# Editing an antibody against a bacterial ribbon-helix-helix protein

The target is a bacterial ribbon-helix-helix domain-containing protein, and the binder is an antibody Fv.

Target sequence: MEKRSVSLAGHRTSVALEPEFWQAIDEIAAERGVSLAGLIAEIDRSRDETNLASALRLMVLARYRPSPGTGD

Starting design: VH: QVQLVQSGAEVKKPGASVKVSCKAFGYTFTFYSIHWVRQAPGQGLEWVGWIHTFFGNIRYAQKFQGRVTMTRDTSISTAYMELSRLRSDDTAVYYCARSSSSSGSWLLDYWGQGTMVTVSS VL: DIQMTQSPSSVSASVGDRVTIACQASQSISNFLNWYQQRPGKAPQLLIYKASTLQSGVPSRFSGSGSGTDFTLTINSLQPEDFATYYCQQSHKSPFTFGGGTKLEIK

Predicted starting complex, target first:
């Protein structure tokens, strides 16, 4: 688990995700040409009852090809 | 003691394919993406693409789209780059590099030793 | 694609000199710029990321600055091991393009 702190709606929020997911989130931000904080803020505003970490994981899984983590 | 070890030099004829391997040591392979970068003799660095080692997602530079395939085998901590329909201007050293996102940006902190691919008739 | 332009393409300098290398992006990349050093016959090594942050183990005589489109690598008091080729790379938007390189030669 890797923690990152971001400012959301004027509050500092700590998000803990697996390194694999942080890599994917940074890659998605780079594809869109937006900041990490901006992408996280967008997901935070659009999530319903899902906690932020879960919303971010779901965004990654919806974007990335389904694979059980094996390269074979 | 992070290390990336690449397969040995290759000599190929135009029209053939080459597959270069990159084996990772000293870290958890699925925590870092692998980028491929090439360098023609006497020339600069050219980004070829990347692969997410856990999810398998890829991105190729448009110049290589349709000719390059990047894969990985997480069971042996190894990434692969295959380049097909080789031409003489594909002659280059091909590097793999580990990308980190822990700083909130992409950076290539550890590089393999390079694999020379020579394409000649 | 974001084009990265380095200048000069080469520079001759003596041990102890101060050298400045420029890198310009074709559009804003914020501070998402990396610098690499490549010694002859070796793989590149990361020097600086996020425009100004030194990688662990890099001597303090190296420094980076800039934001937006214009970036600078400065090497103070050149040492013999600093004679190499230097590359910038933008890490803002894929494809993550490199500058053309600046070869630093001994005078």
């Amino acid at each position: 688990m890797e923690k990152r702190s971001v400012s959301l709606a004027g509050h500092r929020t700590s998000v803990a995700l697996e390194p694999e997911f942080w890599q994917a989130i940074d890659e998605i931000a780079a594809e869109r040409g937006v900041s990490l904080a901006g992408l996280i803020a967008e997901i935070d505003r659009s999530r319903d009852e899902t906690n932020l970490a879960s919303a971010l994981r779901l965004m990654v899984l919806a974007r990335y090809r389904p694979s059980p983590g094996t390269g074979d | 003691q992070v290390q990336l070890v690449q397969s040995g030099a290759e000599v190929k004829k135009p029209g053939a394919s080459v597959k270069v391997s990159c084996k990772a040591f000293g870290y958890t392979f699925t925590f870092y993406s692998i980028h491929w970068v090439r360098q023609a003799p006497g020339q600069g660095l050219e980004w070829v693409g990347w692969i997410h080692t856990f999810f398998g997602n890829i991105r190729y530079a448009q110049k290589f789209q349709g000719r390059v395939t990047m894969t990985r085998d997480t069971s042996i901590s190894t990434a692969y780059m295959e380049l097909s329909r080789l031409r003489s201007d594909d002659t280059a050293v091909y590097y793999c590099a580990r990308s980190s996102s822990s700083s909130g940006s992409w950076l290539l902190d550890y590089w393999g030793q390079g694999t020379m691919v020579t394409v000649s008739s | 694609d974001i084009q990265m332009t380095q200048s000069p393409s080469s520079v001759s300098a003596s041990v102890g000199d101060r050298v400045t290398i420029a890198c310009q992006a074709s559009q804003s990349i914020s501070n998402f710029l990396n610098w690499y050093q490549q010694r002859p016959g070796k793989a590149p090594q990361l020097l600086i990321y996020k425009a100004s942050t030194l990688q662990s183990g890099v001597p303090s005589r190296f420094s980076g600055s800039g934001s937006g489109t214009d970036f600078t690598l400065t090497i103070n008091s050149l040492q013999p091991e600093d004679f190499a080729t230097y590359y910038c790379q933008q890490s803002h938007k894929s494809p993550f393009t490199f500058g053309g390189g600046t070869k630093l030669e001994i005078k």

The site centres on a helical stretch of the target from E20 to E31, where acidic side chains sit among small alanines. Nearby are R4 on a strand, G33 in a loop, and a hydrophobic patch formed by F21, A24, V60, L61 and Y64.

Every structure and outcome here comes from a model's prediction, and none from an experiment. Binder residues are marked heavy or light, and numbering runs sequentially along each chain rather than following an antibody scheme. Each mutant is made from, and compared with, the best design so far: the incumbent.

## 1. Heavy T30->A / light S91->D

Problem: True or false: this mutant is predicted to outperform the starting design.

Solution: False, it is predicted to underperform badly. Heavy T30 in CDR-H1 only grazes target E20, and light S91 in CDR-L3 has no steady contact. The mutant cannot be placed reliably on the target. An added negative charge may suit this acidic site poorly, but neither edit is tested alone. The start remains the incumbent.

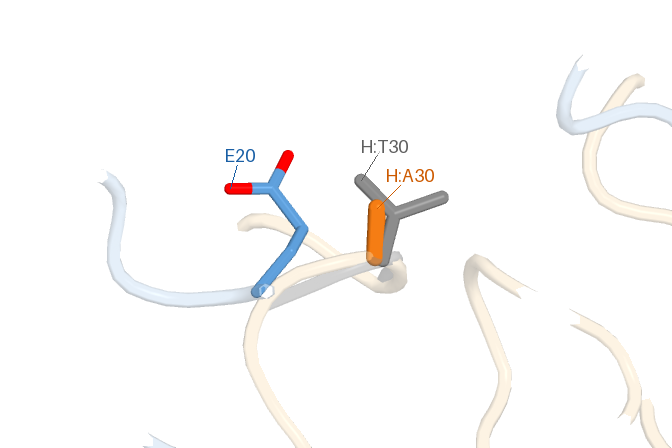
Heavy T30->A overlaid on the earlier pose beside target E20, with the old side chain gray, the new one orange and target residues blue. The close-ups each come from a single predicted structure, whose polar contacts are dashed; the discussion ignores those that don't recur across predictions.

## 2. Heavy S100->D

Problem: Should we expect heavy S100->D to leave binding intact, or change it?

Solution: Expect a change for the worse. Heavy S100 in CDR-H3 just brushes target Q23, and with aspartate there the model finds no dependable pose. Repulsion is plausible, since this loop lies against target D26 and E27. The edit is dropped.

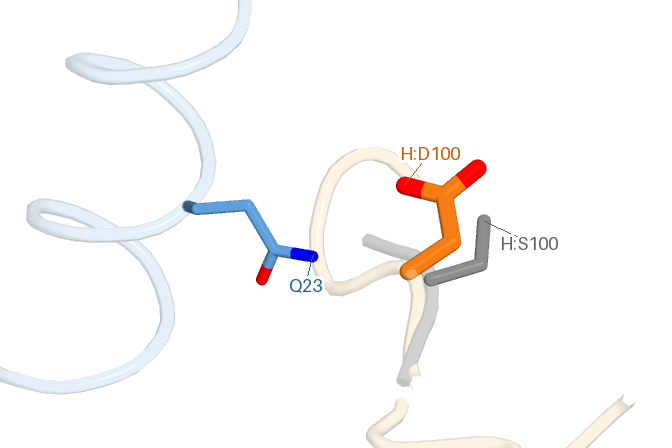
Heavy S100->D overlaid on the earlier pose, with target Q23.

## 3. Heavy F31->Q / heavy H52->K

Problem: True or false: these edits weaken predicted binding.

Solution: True, predicted binding becomes much weaker. Heavy F31 in CDR-H1 rests on target P19 and E20. Heavy H52 in CDR-H2 hydrogen-bonds to the backbone of target E20 and nestles among E20, Q23, A24, E27 and Y64. The mutant's placement is uncertain, but a flexible lysine probably struggles to match that ring's fit. Either edit could contribute, and neither is kept.

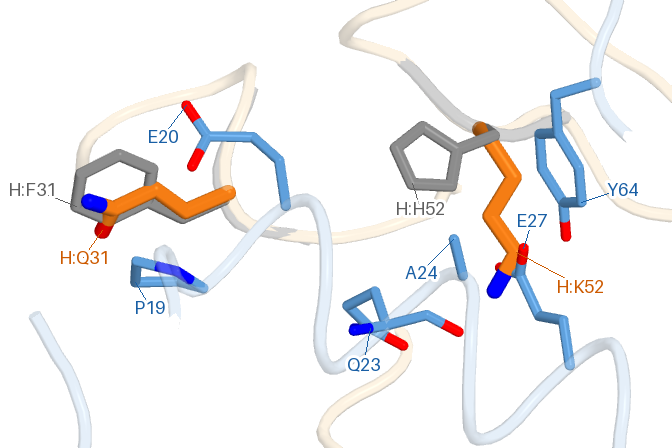
Heavy F31->Q / heavy H52->K overlaid on the earlier pose, with target P19, E20, Q23, A24, E27 and Y64.

## 4. Heavy H52->P / heavy S100->P

Problem: True or false: this double proline mutant would beat the incumbent in modelled binding.

Solution: False, it is predicted to fall short, and no trustworthy pose emerges. Proline cannot donate the hydrogen bond that heavy H52 gives the target E20 backbone. Heavy S100 has little contact with target Q23 to lose, though proline could distort either loop. The incumbent stays.

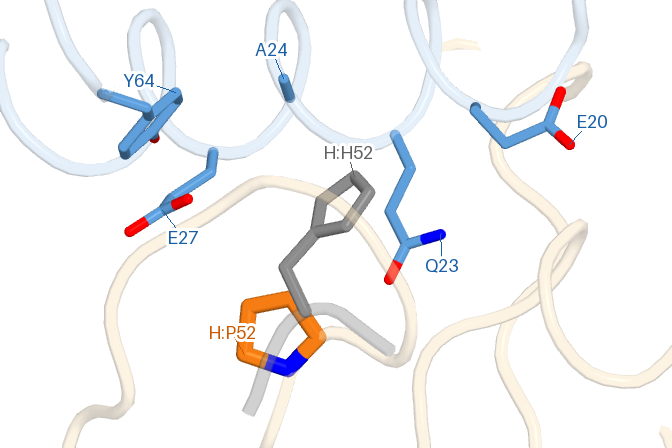
Heavy H52->P with target E20, Q23, A24, E27 and Y64.

## 5. Heavy F55->L / heavy S101->D

Problem: Should we expect this pair to preserve binding, or alter it?

Solution: Alter it, with a large predicted loss. Heavy F55 in CDR-H2 covers the target's hydrophobic patch, while heavy S101 in CDR-H3 hydrogen-bonds to target R4, Q23 and D26. With no convincing mutant complex, the reasons are inferred: leucine offers less surface, and aspartate brings a like charge toward target D26. Both edits are discarded.

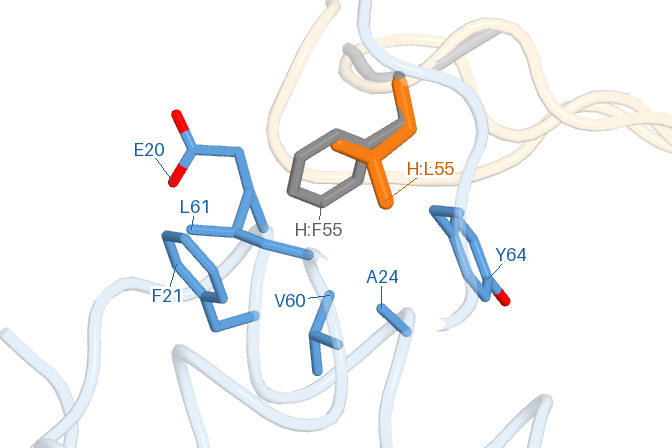
Heavy F55->L overlaid on the earlier pose, with target E20, F21, A24, V60, L61 and Y64.

## 6. Heavy W106->L

Problem: True or false: heavy W106->L makes the antibody a weaker binder in the model.

Solution: False, it is predicted to bind much more strongly. In CDR-H3, the tryptophan lies against target D26 and E27. Leucine keeps both contacts and also reaches target A30, while heavy H52 loses its packing against target Q23. That modest exchange hardly explains so large a gain, although the smaller side chain may fit the helix more comfortably. This mutant becomes the incumbent.

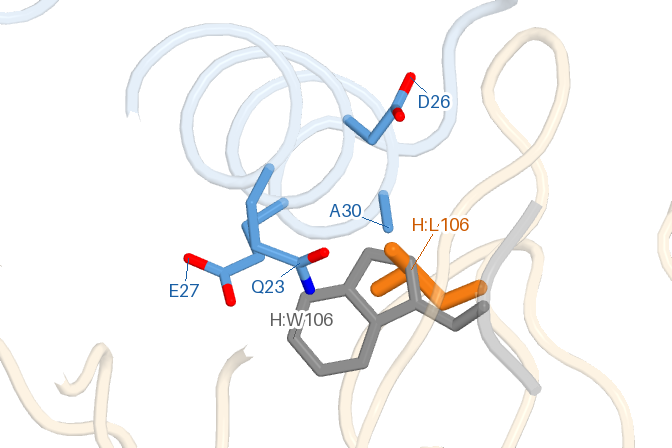
Heavy W106->L with target Q23, D26, E27 and A30.

## 7. Heavy F31->R

Problem: True or false: heavy F31->R is predicted to outperform the incumbent.

Solution: True, predicted binding improves. Phenylalanine touches target P19 and E20, whereas arginine retains only P19, and heavy L106 slips away from target A30. The contacts therefore do not explain the gain. Longer-range attraction to the acidic helix might, though no salt bridge appears. Heavy R31 joins heavy L106 in the incumbent.

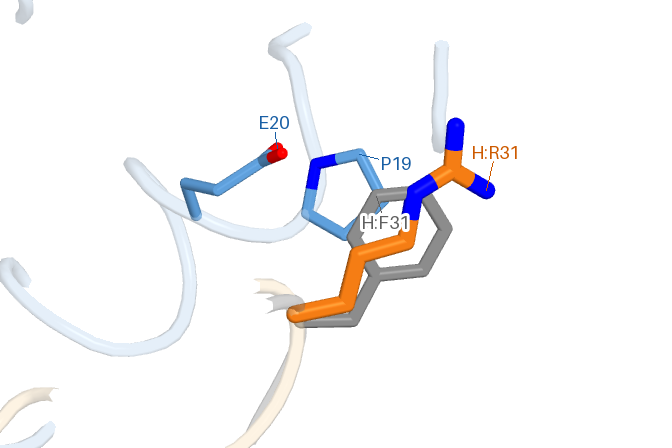
Heavy F31->R with target P19 and E20.

## 8. Heavy N57->P / heavy S101->P

Problem: Should we expect these prolines to leave binding as it is, or change it?

Solution: Expect it to become far worse. In the incumbent, heavy N57 in CDR-H2 leans on target Y64 and hydrogen-bonds to its backbone, while heavy S101 bonds to target R4 and D26. The mutant has no reliable pose. Proline lacks these polar side chains and restricts the backbone, so lost bonds and altered loops are both plausible causes. Neither edit carries forward.

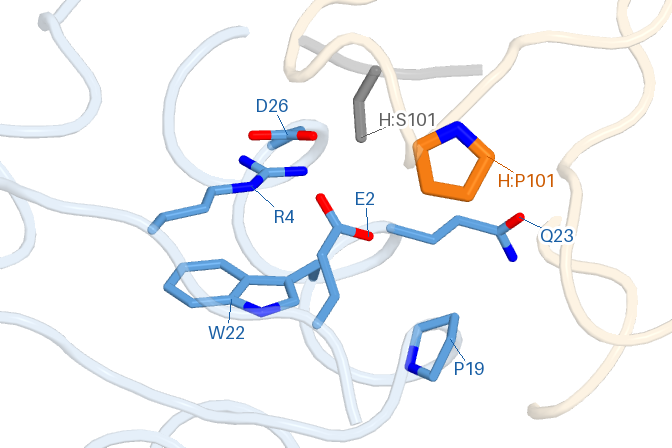
Heavy S101->P with target E2, R4, P19, W22, Q23 and D26.

## 9. Heavy F55->Y

Problem: True or false: heavy F55->Y weakens modelled binding.

Solution: True, modelled binding falls sharply. Phenylalanine sits against target F21, V60, L61 and Y64, and adding just a hydroxyl leaves the model unsure where the antibody belongs. The patch may lack room for that group, or a partner to satisfy it once buried. Even a conservative substitution can be costly, and the incumbent keeps heavy F55.

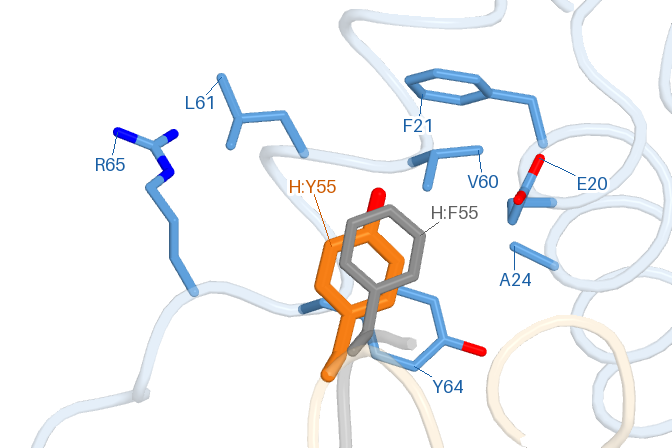
Heavy F55->Y with target E20, F21, A24, V60, L61, Y64 and R65.

## 10. Light H92->L / light S94->V

Problem: True or false: this CDR-L3 mutant would surpass the incumbent in predicted binding.

Solution: True, it is predicted to bind better. Light L92 gives up histidine's hydrogen bond to the target G33 backbone but stays against that residue. Light V94 preserves serine's backbone-to-backbone bond with target A30 and adds packing against A30 and E31. Heavy W50 also gains contact with target E31. Closer packing at the helix end may outweigh the lost bond, though the credit belongs to the pair. Both edits enter the incumbent.

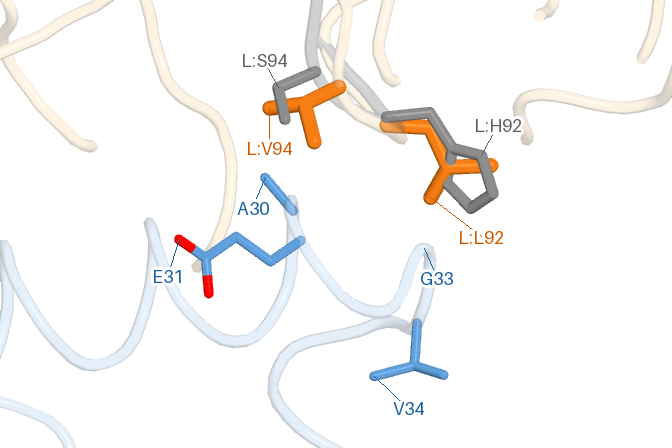
Light H92->L / light S94->V with target A30, E31, G33 and V34.

## 11. Heavy S33->Q

Problem: Should we expect heavy S33->Q to leave binding intact, or shift it?

Solution: Shift it, and the prediction is for the worse. Heavy S33 in CDR-H1 touches target Q23 and hydrogen-bonds to E27. Glutamine does both and adds packing against E27, while heavy W50 and H52 gain contacts too. However, heavy F55 loses target L61, and the hydrogen bonds from heavy S99 to target Q23 and heavy S101 to target R4 disappear. The longer side chain may nudge the wider interface out of place, so serine stays.

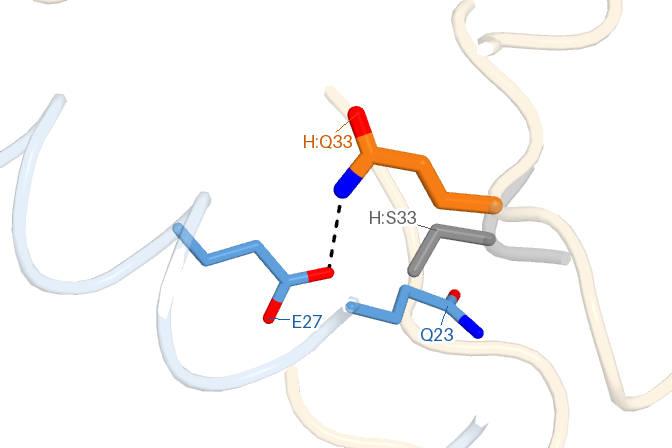
Heavy S33->Q with target Q23 and E27.

## 12. Heavy H52->I / heavy F55->L

Problem: True or false: these CDR-H2 edits make a weaker predicted binder.

Solution: True, it is predicted to be far weaker. Heavy I52 touches target E27 and Y64, but lacks histidine's bond to the E20 backbone and its packing against E20, Q23 and A24. Heavy L55 retains only target Y64 from phenylalanine's broad footprint, and heavy S99 loses its bond to target Q23. Hydrophobicity alone seems a poor substitute for the shape and chemistry of these rings. The incumbent holds.

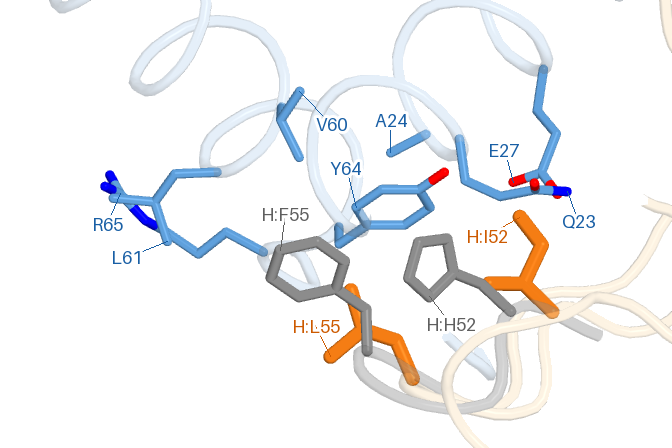
Heavy H52->I / heavy F55->L with target Q23, A24, E27, V60, L61, Y64 and R65.

## 13. Heavy S101->K / light F96->R

Problem: True or false: this more positively charged mutant is predicted to outperform the incumbent.

Solution: False, it is predicted to do far worse and has no credible pose. The edits remove the heavy S101 hydroxyl that bonds to target R4 and D26, and the light F96 ring in CDR-L3 that covers target A30. Lysine may be crowded or repelled by target R4, and arginine may be a poor partner for alanine's methyl group. Both are set aside.

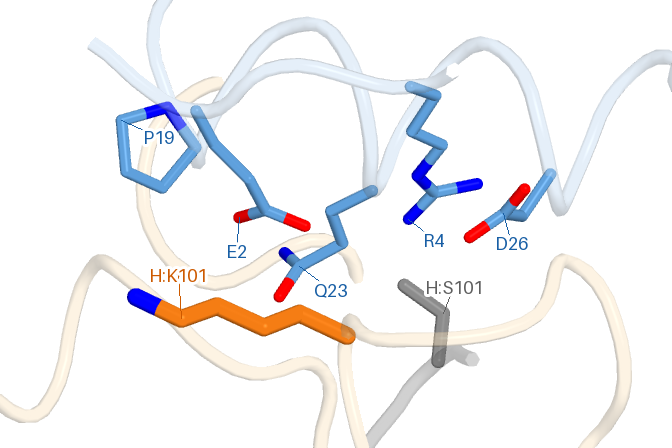
Heavy S101->K with target E2, R4, P19, Q23 and D26.

## 14. Light F32->Y

Problem: Should we expect light F32->Y to leave binding intact, or change it?

Solution: Expect it to stay about the same. Light F32 in CDR-L1 only skims target S35. Tyrosine settles against S35 and hydrogen-bonds to the target L36 backbone, while heavy S101 gains a backbone bond to target R4. The new bonds may simply replace bonds to water, for little net benefit. The incumbent is unchanged.

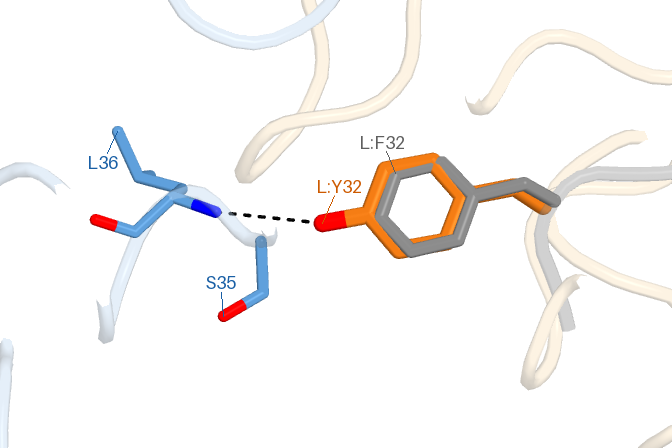
Light F32->Y with target S35 and L36.

## 15. Light S91->R

Problem: True or false: light S91->R weakens predicted binding.

Solution: False; predicted binding barely shifts. Serine and arginine alike make only glancing contact with target A30. Elsewhere, heavy S99 and S101 gain contacts with target Q23, while heavy G104 loses its backbone bond to target D26. These changes may cancel out, and the edit is not kept.

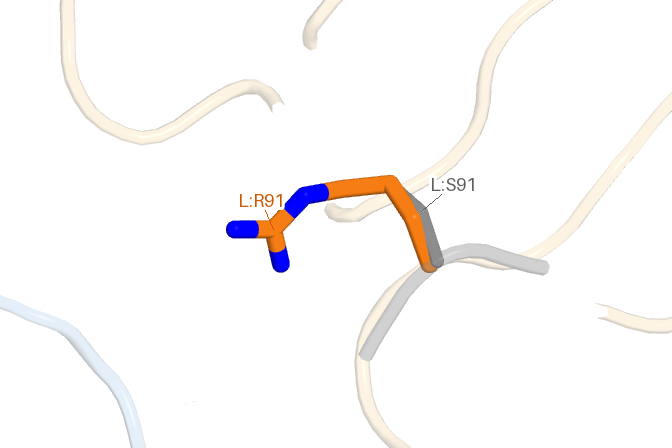
Light S91->R, with no target residue close enough to be drawn.

## What this target wants from a binder

The best design overall: VH: QVQLVQSGAEVKKPGASVKVSCKAFGYTFTRYSIHWVRQAPGQGLEWVGWIHTFFGNIRYAQKFQGRVTMTRDTSISTAYMELSRLRSDDTAVYYCARSSSSSGSLLLDYWGQGTMVTVSS VL: DIQMTQSPSSVSASVGDRVTIACQASQSISNFLNWYQQRPGKAPQLLIYKASTLQSGVPSRFSGSGSGTDFTLTINSLQPEDFATYYCQQSLKVPFTFGGGTKLEIK

It carries heavy F31->R / heavy W106->L / light H92->L / light S94->V and is predicted to bind far better than the start, with a confidently modelled interface.

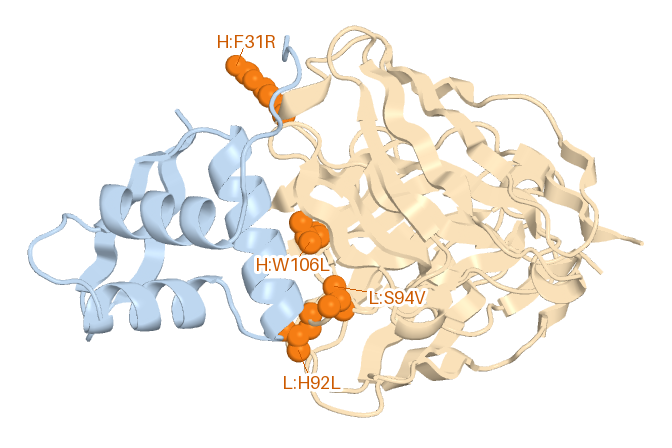
The whole final complex, with the target pale blue, the binder pale orange and side chains that differ from the start as orange spheres.

In CDR-H2, the predictions favor rings: phenylalanine at heavy 55 for the hydrophobic patch, and histidine at heavy 52 to pack against the target helix and bond to its E20 backbone. Heavy W50, F54 and N57 supply supporting contacts.

At the polar centre, they favor small hydrogen-bonding side chains, with heavy S33 meeting target E27, heavy S99 meeting target Q23, and heavy S101 bridging target R4 and D26. Leucine is strongly preferred to tryptophan at heavy 106, and arginine is preferred to phenylalanine at the peripheral heavy 31. Around target A30, E31 and G33, the favored surface is nonpolar, formed by light L92, V94 and F96.

The predictions argue against tyrosine at heavy 55, glutamine at heavy 33 and aspartate at heavy 100. Paired edits also caution against prolines in the contact loops, replacing heavy H52, shrinking heavy F55, or placing either charge at heavy 101. Although the site is acidic, positive charge appears to be accommodated at its edges and poorly suited to its closely fitted centre.